The target is a LuxR-family two-component transcriptional regulator from an unclassified Pseudonocardia.

Target sequence: MNQLRLALVDGNTLLRECLAELCDIEPDLRVIGQADGGPAAVALVRRDRPDVVLLDAETADGPVDVLHSLVTAPSAPRVVVLGVHGHTRAVRRLMAAGAHGYVSKRSTRAELLAVVRTVGARSDQVLLALPAIAVHRFGETPRGPLSPREVEVLDLVAQGLSNAQVGARLSICAGTVKRHLTNIYAKFGVHSRTNAINRAAALQIL

Starting minibinder sequence: MSVEEARAAFKEAKDLFKKGKDPKKGLEILKQLHKDAKRESKGDPIEYISALEGMVDGFSKRLPIIEAEKANN

Predicted complex (target, then binder):
Amino acid sequence: MNQLRLALVDGNTLLRECLAELCDIEPDLRVIGQADGGPAAVALVRRDRPDVVLLDAETADGPVDVLHSLVTAPSAPRVVVLGVHGHTRAVRRLMAAGAHGYVSKRSTRAELLAVVRTVGARSDQVLLALPAIAVHRFGETPRGPLSPREVEVLDLVAQGLSNAQVGARLSICAGTVKRHLTNIYAKFGVHSRTNAINRAAALQIL
Amino acid sequence: MSVEEARAAFKEAKDLFKKGKDPKKGLEILKQLHKDAKRESKGDPIEYISALEGMVDGFSKRLPIIEAEKANN
């Protein structure tokens, strides 16, 4: 039987071992190695040449740098990134760096296995397993492009700054910040600060 | 429960299941780990609880297959 050879890279030892067994009980999958960080992952890939690497998006060594090292190695594996709900920008950076798939650590067993199996088939597809709420927002674009100032305002608001703090940072009054937010809300078709932040994340503006 | 204790219980559950000695007990240990992780919340990330849930699902689906094979021996 041909088994897909997997390696797992995650600094959380107990989680990594659980995920390894979740994969290894499948007859078509075999976990051949585990590493807790980037240097060990590179060594493992060079030595054992897995078909697929499951790479923690929160690795302390910088997941983009680790990913690049893995996908440029001789006999490079395909890489699936495991993460939690993060910035769409972060997911985009990982895909641009060469990731072949992304799946949430909160995904069901079926979802994780489907991504691993699809990526391991070495198709020219890239596979993203995102929360349904993120998918439902893909078709909702801003009604017009945000102005440069509106992007600046929204970015600071998403960081948790109050209108006064945003105003201080941008050298404008809190009332002007409020006007910018009102315009942003209209462009996004939302009615609250929280929904504006969520919409921006779903639309990959931030 | 300490990380070492959880890892030891996890290894026991795996061995009971994969080596076929007592797969029902293996599943019960895993279910208890999942229950304890949900109850305690101490330092256990939500991702670990989700991974345990996935393993319980996987073992539960394989248990009848393993037991049918044992009954035929």
């Amino acid at each position: 039987m041909n088994q897909l050879r997997l390696a797992l890279v995650d600094g959380n030892t107990l989680l990594r071992e659980c995920l390894a067994e979740l994969c290894d009980i499948e007859p078509d999958l075999r976990v051949i190695g585990q590493a807790d960080g980037g240097p060990a992952a590179v060594a493992l890939v060079r030595r054992d040449r897995p078909d697929v690497v499951l790479l923690d998006a929160e690795t302390a060594d910088g997941p983009v740098d680790v990913l690049h090292s893995l996908v440029t190695a001789p006999s490079a594996p395909r890489v699936v990134v495991l993460g939690v709900h993060g910035h769409t920008r972060a997911v985009r950076r990982l895909m641009a760096a060469g990731a072949h798939g992304y799946v949430s650590k909160r995904s069901t067993r079926a979802e994780l296995l489907a991504v691993v199996r699809t990526v391991g088939a070495r198709s020219d597809q890239v596979l993203l397993a995102l929360p349904a709420i993120a998918v439902h927002r893909f078709g909702e674009t801003p009604r017009g492009p945000l102005s440069p100032r509106e992007v600046e305002v929204l970015d600071l608001v998403a960081q948790g700054l109050s209108n006064a703090q945003v105003g201080a940072r941008l050298s404008i009054c809190a009332g002007t910040v409020k006007r910018h937010l009102t315009n942003i809300y209209a462009k996004f078709g939302v009615h609250s600060r929280t929904n504006a932040i969520n919409r921006a994340a779903a639309l990959q503006i931030l | 429960m300490s990380v070492e204790e959880a890892r030891a219980a996890f290894k026991e559950a795996k061995d009971l299941f994969k080596k076929g000695k007592d797969p029902k007990k293996g599943l019960e240990i895993l279910k208890q780990l999942h229950k304890d992780a949900k109850r305690e919340s101490k330092g256990d990330p939500i991702e670990y609880i989700s991974a345990l849930e996935g393993m319980v699902d996987g073992f539960s689906k394989r248990l009848p297959i393993i037991e049918a094979e044992k009954a035929n021996n």

All structures and effects on binding described here are computed predictions, not measurements.

## Design 1: G54Y

Gly54, in the binder's third helix, only grazes target Leu22 and Arg109. G54Y puts a large aromatic ring where there was no side chain.

The design ranks worse, so the starting design remains the parent sequence. The complex cannot be modelled reliably, but a plausible explanation is that the helix lies too close to the target here to admit a ring.

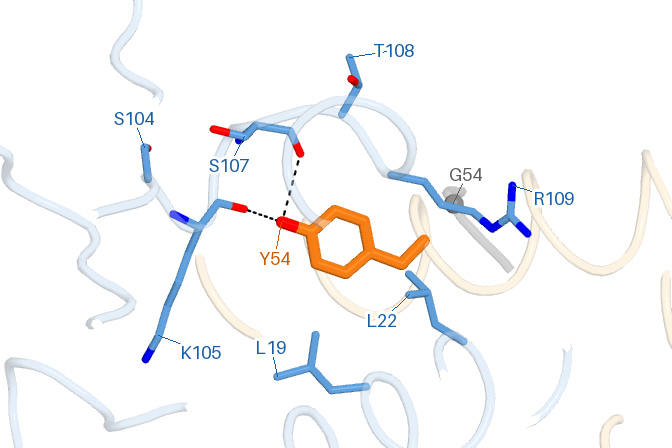
G54Y, with the old residue in gray, the new one in orange and target residues, including Leu22 and Arg109, in blue. The close-ups each come from a single predicted structure, whose polar contacts are dashed; the description keeps to bonds found in a majority of the models.

## Design 2: R7Y and S50Q

Arg7, in the binder's first helix, rests against target Thr13 and forms a salt bridge with Glu17. Ser50, in the third helix, lightly brushes target Lys105 and Arg106.

Together, R7Y and S50Q are predicted to boost binding greatly, and this becomes the parent sequence. Tyr7 still meets target Thr13, hydrogen-bonds to Glu17 and also reaches Leu14. Gln50 lies against target Arg106 and hydrogen-bonds to the backbone of Ser107. Tyrosine seems suited to its partly nonpolar, partly polar patch, but this comparison alone cannot divide the credit.

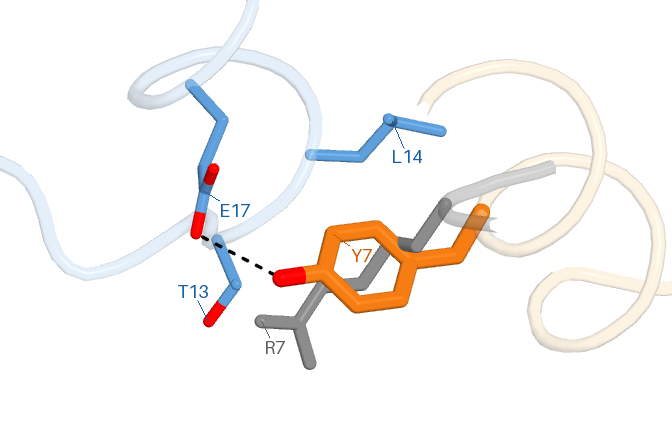
R7Y beside target Thr13, Leu14 and Glu17.

## Design 3: G54H

G54H places histidine at the binder glycine that skims target Leu22 and Arg109.

A large drop in affinity is expected, and the glycine stays. There is no trustworthy bound structure to inspect. Since two chemically different rings both fare badly here, lack of room is the likely common cause.

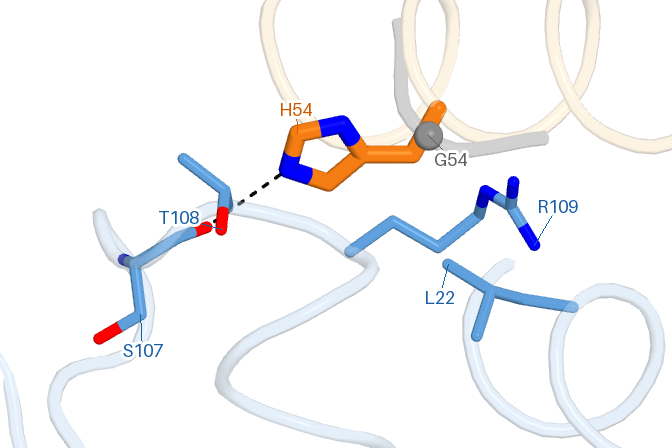
G54H with target Leu22, Ser107, Thr108 and Arg109.

## Design 4: Q50S

Q50S restores the binder's original serine, removing the glutamine that contacts target Arg106 and hydrogen-bonds to the Ser107 backbone.

This design ranks better and becomes the parent sequence. Ser50 still touches target Arg106, while binder Glu47 switches its salt bridge from Arg106 to Lys105. A small side chain may settle against this target loop more easily, even at the cost of a hydrogen bond. Only R7Y now differs from the start, so it accounts for the gain in design 2.

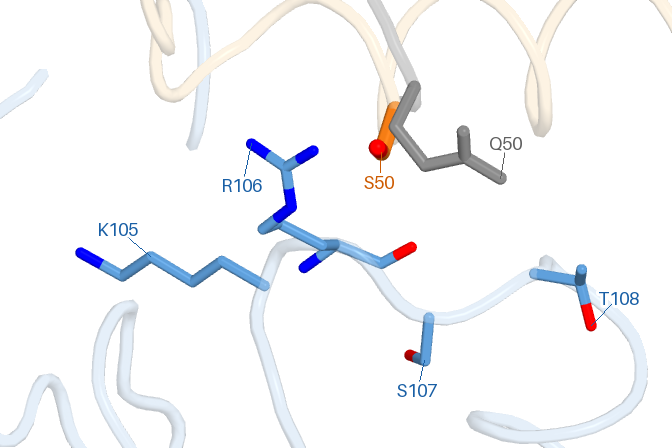
Q50S next to the target loop from Lys105 to Thr108.

## Design 5: S50E and K61A

Both mutations fall in the third helix. S50E puts an acid in place of the serine touching target Arg106, and K61A removes a positive charge that sits near target Arg109, itself positive.

The pair is predicted to diminish binding sharply and is dropped. Charge alone would seem to favor both changes, and the model gives no dependable arrangement to explain the result. Glutamate may crowd the loop, as glutamine perhaps does, but K61A could also be responsible.

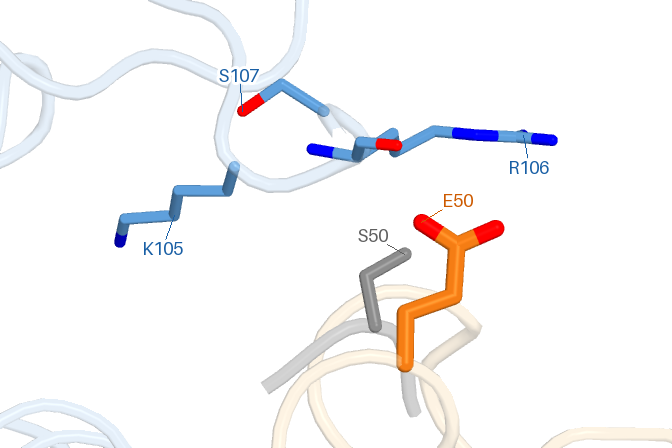
S50E with target Lys105, Arg106 and Ser107.

## Design 6: A51Y and M55D

In the binder's third helix, Ala51 touches target Leu19, and Met55 lies against target Cys18 and Glu21. A51Y adds bulk, while M55D exchanges a nonpolar side chain for a short, charged one.

The design ranks far worse, and neither mutation is kept. Its placement on the target is uncertain. Tyrosine may not fit the space that alanine fills, and aspartate would bring a negative charge to a largely nonpolar surface beside target Glu21. Either could be enough.

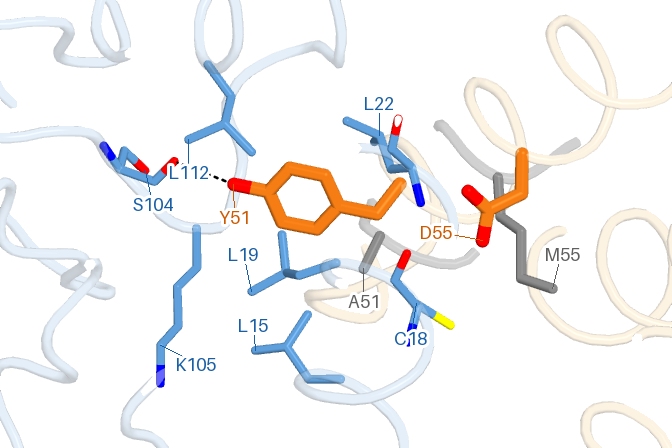
A51Y and M55D among target residues including Cys18, Leu19 and Leu22.

## Design 7: M55Y

M55Y, made alone, swaps the flexible methionine against target Cys18 and Glu21 for an aromatic residue.

The mutation is expected to reduce affinity greatly, so the parent sequence stands. No bound arrangement emerges with any certainty. Methionine can bend to follow the target helix, whereas a broad, rigid ring probably cannot fit the same space.

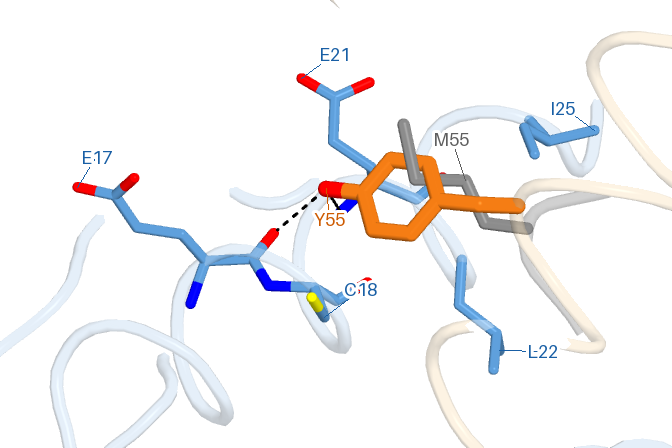
M55Y facing target Cys18, Glu21, Leu22 and Ile25.

## Design 8: M55I and F59W

M55I puts a branched aliphatic residue at the position contacting target Cys18 and Glu21. One helical turn along, F59W enlarges the ring that leans on target Glu21 and Ile25.

The combination ranks better and is carried forward. Ile55 keeps methionine's contacts and adds target Leu22 and Ile25. Trp59 keeps phenylalanine's contacts and hydrogen-bonds to target Glu21, which loses its salt bridge with binder Lys14. Fuller nonpolar packing and the indole's hydrogen bond may both help, though their effects are not separated.

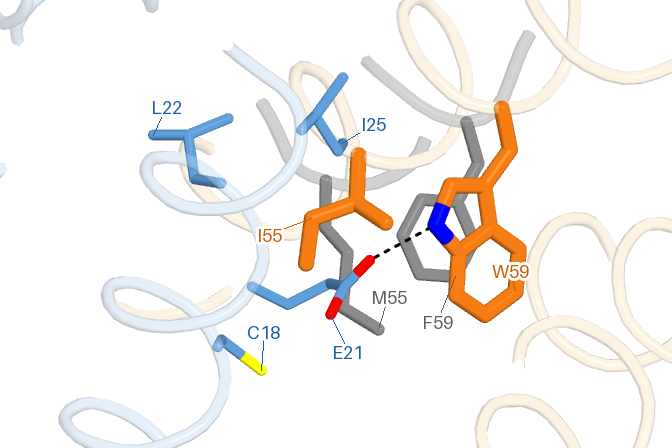
M55I and F59W with target Cys18, Glu21, Leu22 and Ile25.

## Design 9: F10V and Y48F

F10V shrinks a first-helix residue that spans target Leu14, Glu17 and Cys18. Y48F removes the hydroxyl from a third-helix tyrosine touching target Leu14 and Leu15.

Predicted binding is much diminished, and both mutations are discarded. Val10 no longer reaches target Glu17, and Phe48 contacts target Leu14 and Cys18. Binder Ala51 and Leu52 both lose touch with Cys18, and binder Lys11 loses its salt bridge to Glu17. Removing the large ring at position 10 may loosen the whole patch, although the missing hydroxyl could contribute.

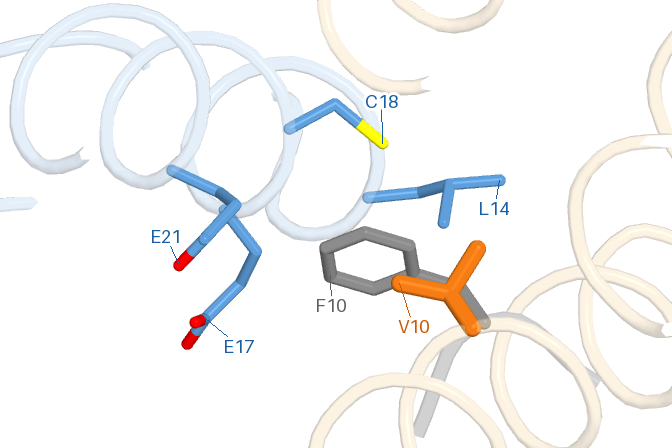
F10V opposite target Leu14, Glu17, Cys18 and Glu21.

## Design 10: E28K

E28K reverses a charge in the binder's second helix, where Glu28 makes no lasting contact with the target.

The design ranks about the same, and the parent sequence is retained. Lys28 also stays clear of the target, which probably explains why its charge matters so little.

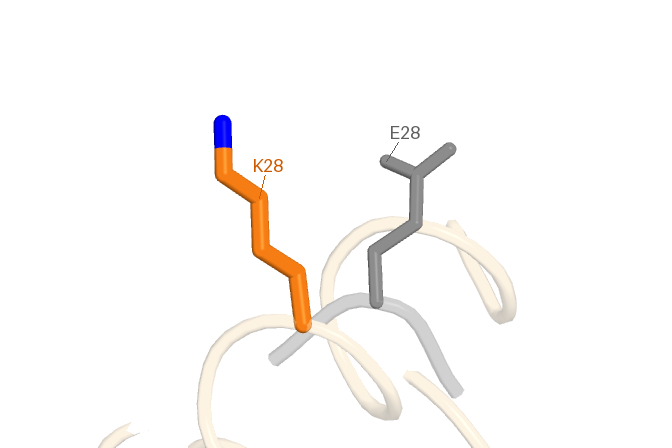
E28K, with no target residue near enough to be drawn.

## Design 11: Y7I and E47K

Y7I replaces the tyrosine that covers target Thr13 and Leu14 and hydrogen-bonds to Glu17. E47K reverses the charge of a third-helix glutamate that touches target Leu15, Val84 and Lys105 and lies near the like-charged target Glu58.

These mutations are expected to reduce affinity substantially and are not adopted. Ile7 loses contact with target Glu17, hydrogen bond included. Lys47 loses target Val84 and remains beside Leu15 and the positive Lys105. The cost may come from the lost tyrosine, from trading one charge repulsion for another, or from both.

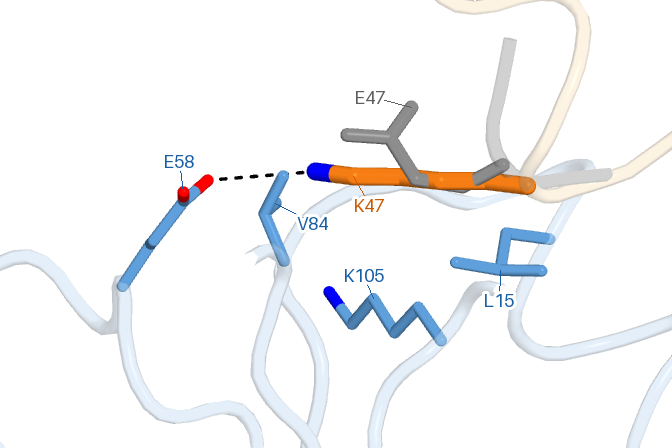
E47K with target Leu15, Glu58, Val84 and Lys105.

## Design 12: K14L

In the parent sequence, first-helix Lys14 makes only glancing contact with target Glu21. K14L makes this position nonpolar.

Predicted binding is essentially unchanged, and lysine is kept. The new leucine does rest against target Glu21, but a nonpolar contact with a charged residue probably offers little.

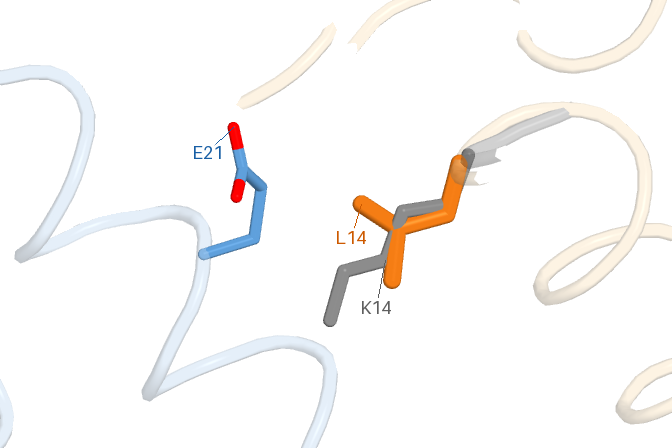
K14L beside target Glu21.

## Design 13: E47L

E47L substitutes leucine for the binder glutamate that sits against target Leu15, Val84 and Lys105, close to Glu58.

The mutation is expected to enhance affinity and joins the parent sequence. Leu47 nestles among target Leu19, Leu82, Lys105 and Leu112, and its backbone hydrogen-bonds to the backbones of Lys105 and Ser107. An uncharged side chain can probably enter this leucine-rich pocket without the cost of burying a charge, letting the main chain meet the loop. Relief of repulsion from target Glu58 may also help.

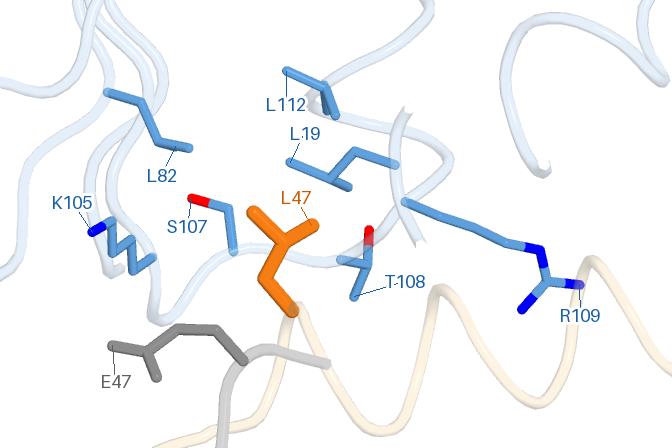
E47L, with the old binder laid onto the new pose, among target residues including Leu19, Leu82, Lys105 and Leu112.

## Design 14: K14M and E53P

K14M changes the binder lysine at the fringe of target Glu21. E53P puts proline in the third helix, replacing a glutamate that forms a salt bridge with target Arg109.

The design ranks worse and is set aside. Met14 contacts target Glu21, while Pro53 scarcely reaches Arg109, and binder Leu47 loses its backbone hydrogen bond to target Ser107. Because leucine at position 14 is neutral, suspicion falls on proline, which removes the salt bridge and tends to distort helices. It is not tested alone, however.

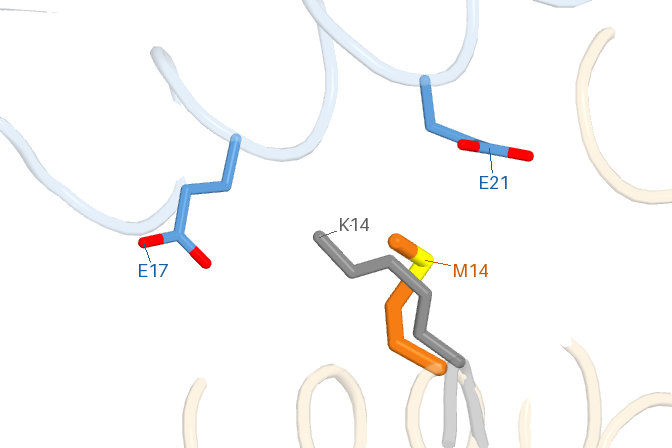
K14M with target Glu17 and Glu21.

## Design 15: Y7N and I46K

Y7N puts a small polar residue in place of the ring contacting target Thr13, Leu14 and Glu17. I46K adds a positive charge where third-helix Ile46 leans on target Arg106.

The pair is predicted to diminish binding severely, leaving the parent sequence in place. Asn7 hardly reaches target Thr13 and Leu14, and binder Lys11 and Lys18 lose their salt bridges to target Glu17 and Glu21. Lys46 lies along target Arg106, Ser107 and Thr108. The first helix probably loses an anchor, and lysine beside a positive loop may add to the penalty.

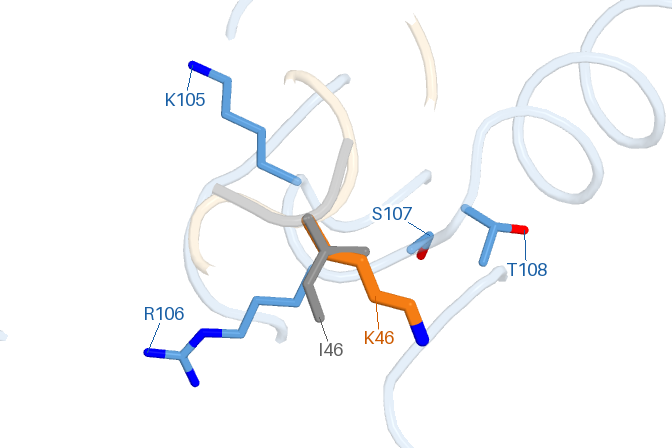
I46K alongside target Lys105, Arg106, Ser107 and Thr108.

## What the target wants

The best of the series is design 13, which carries R7Y, E47L, M55I and F59W. It ranks far better than the start, and its interface is predicted with confidence.

Final sequence: MSVEEAYAAFKEAKDLFKKGKDPKKGLEILKQLHKDAKRESKGDPILYISALEGIVDGWSKRLPIIEAEKANN

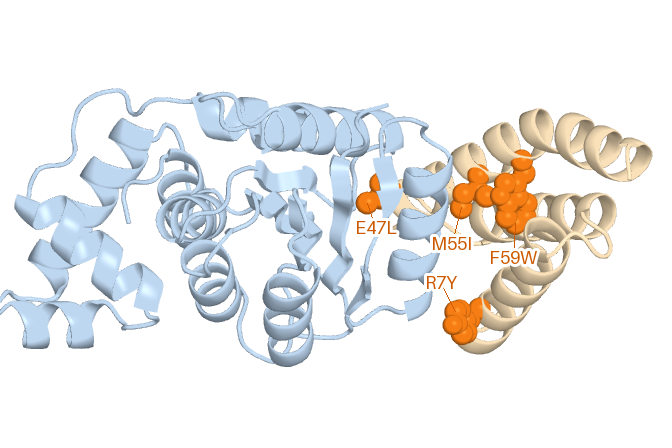
The whole final complex, with the target in pale blue, the binder in pale orange and side chains that differ from the start as orange spheres.

The predictions favor a binder that covers the target helix from Thr13 to Ile25 with aromatic and aliphatic side chains. Tyrosine at position 7 has the clearest support, combining contact with target Leu14 and a hydrogen bond to Glu17. Binder Phe10 and Tyr48 cover target Leu14 and Cys18, while the branched Ile55 and the hydrogen-bonding Trp59 continue along the helix, although each of these pairs is supported only jointly.

At binder position 47, leucine is favored over glutamate for the nonpolar pocket beside the target's Lys105 to Arg109 loop. Nearby, small residues are preferred: serine at 50 and glycine at 54. Complementary charges border the modelled interface, with binder Lys11 and Lys18 meeting target Glu17 and Glu21, and binder Glu53 and Asp57 meeting target Arg109.

The predictions argue against rings at 54, tyrosine at 55 and glutamine at 50. Paired mutations also cast doubt on smaller residues at 7 and 10, lysine at 46 or 47, acids at 50 or 55, bulk at 51 and proline at 53. Positions 14 and 28 appear tolerant, with little to gain from the single mutations tried there.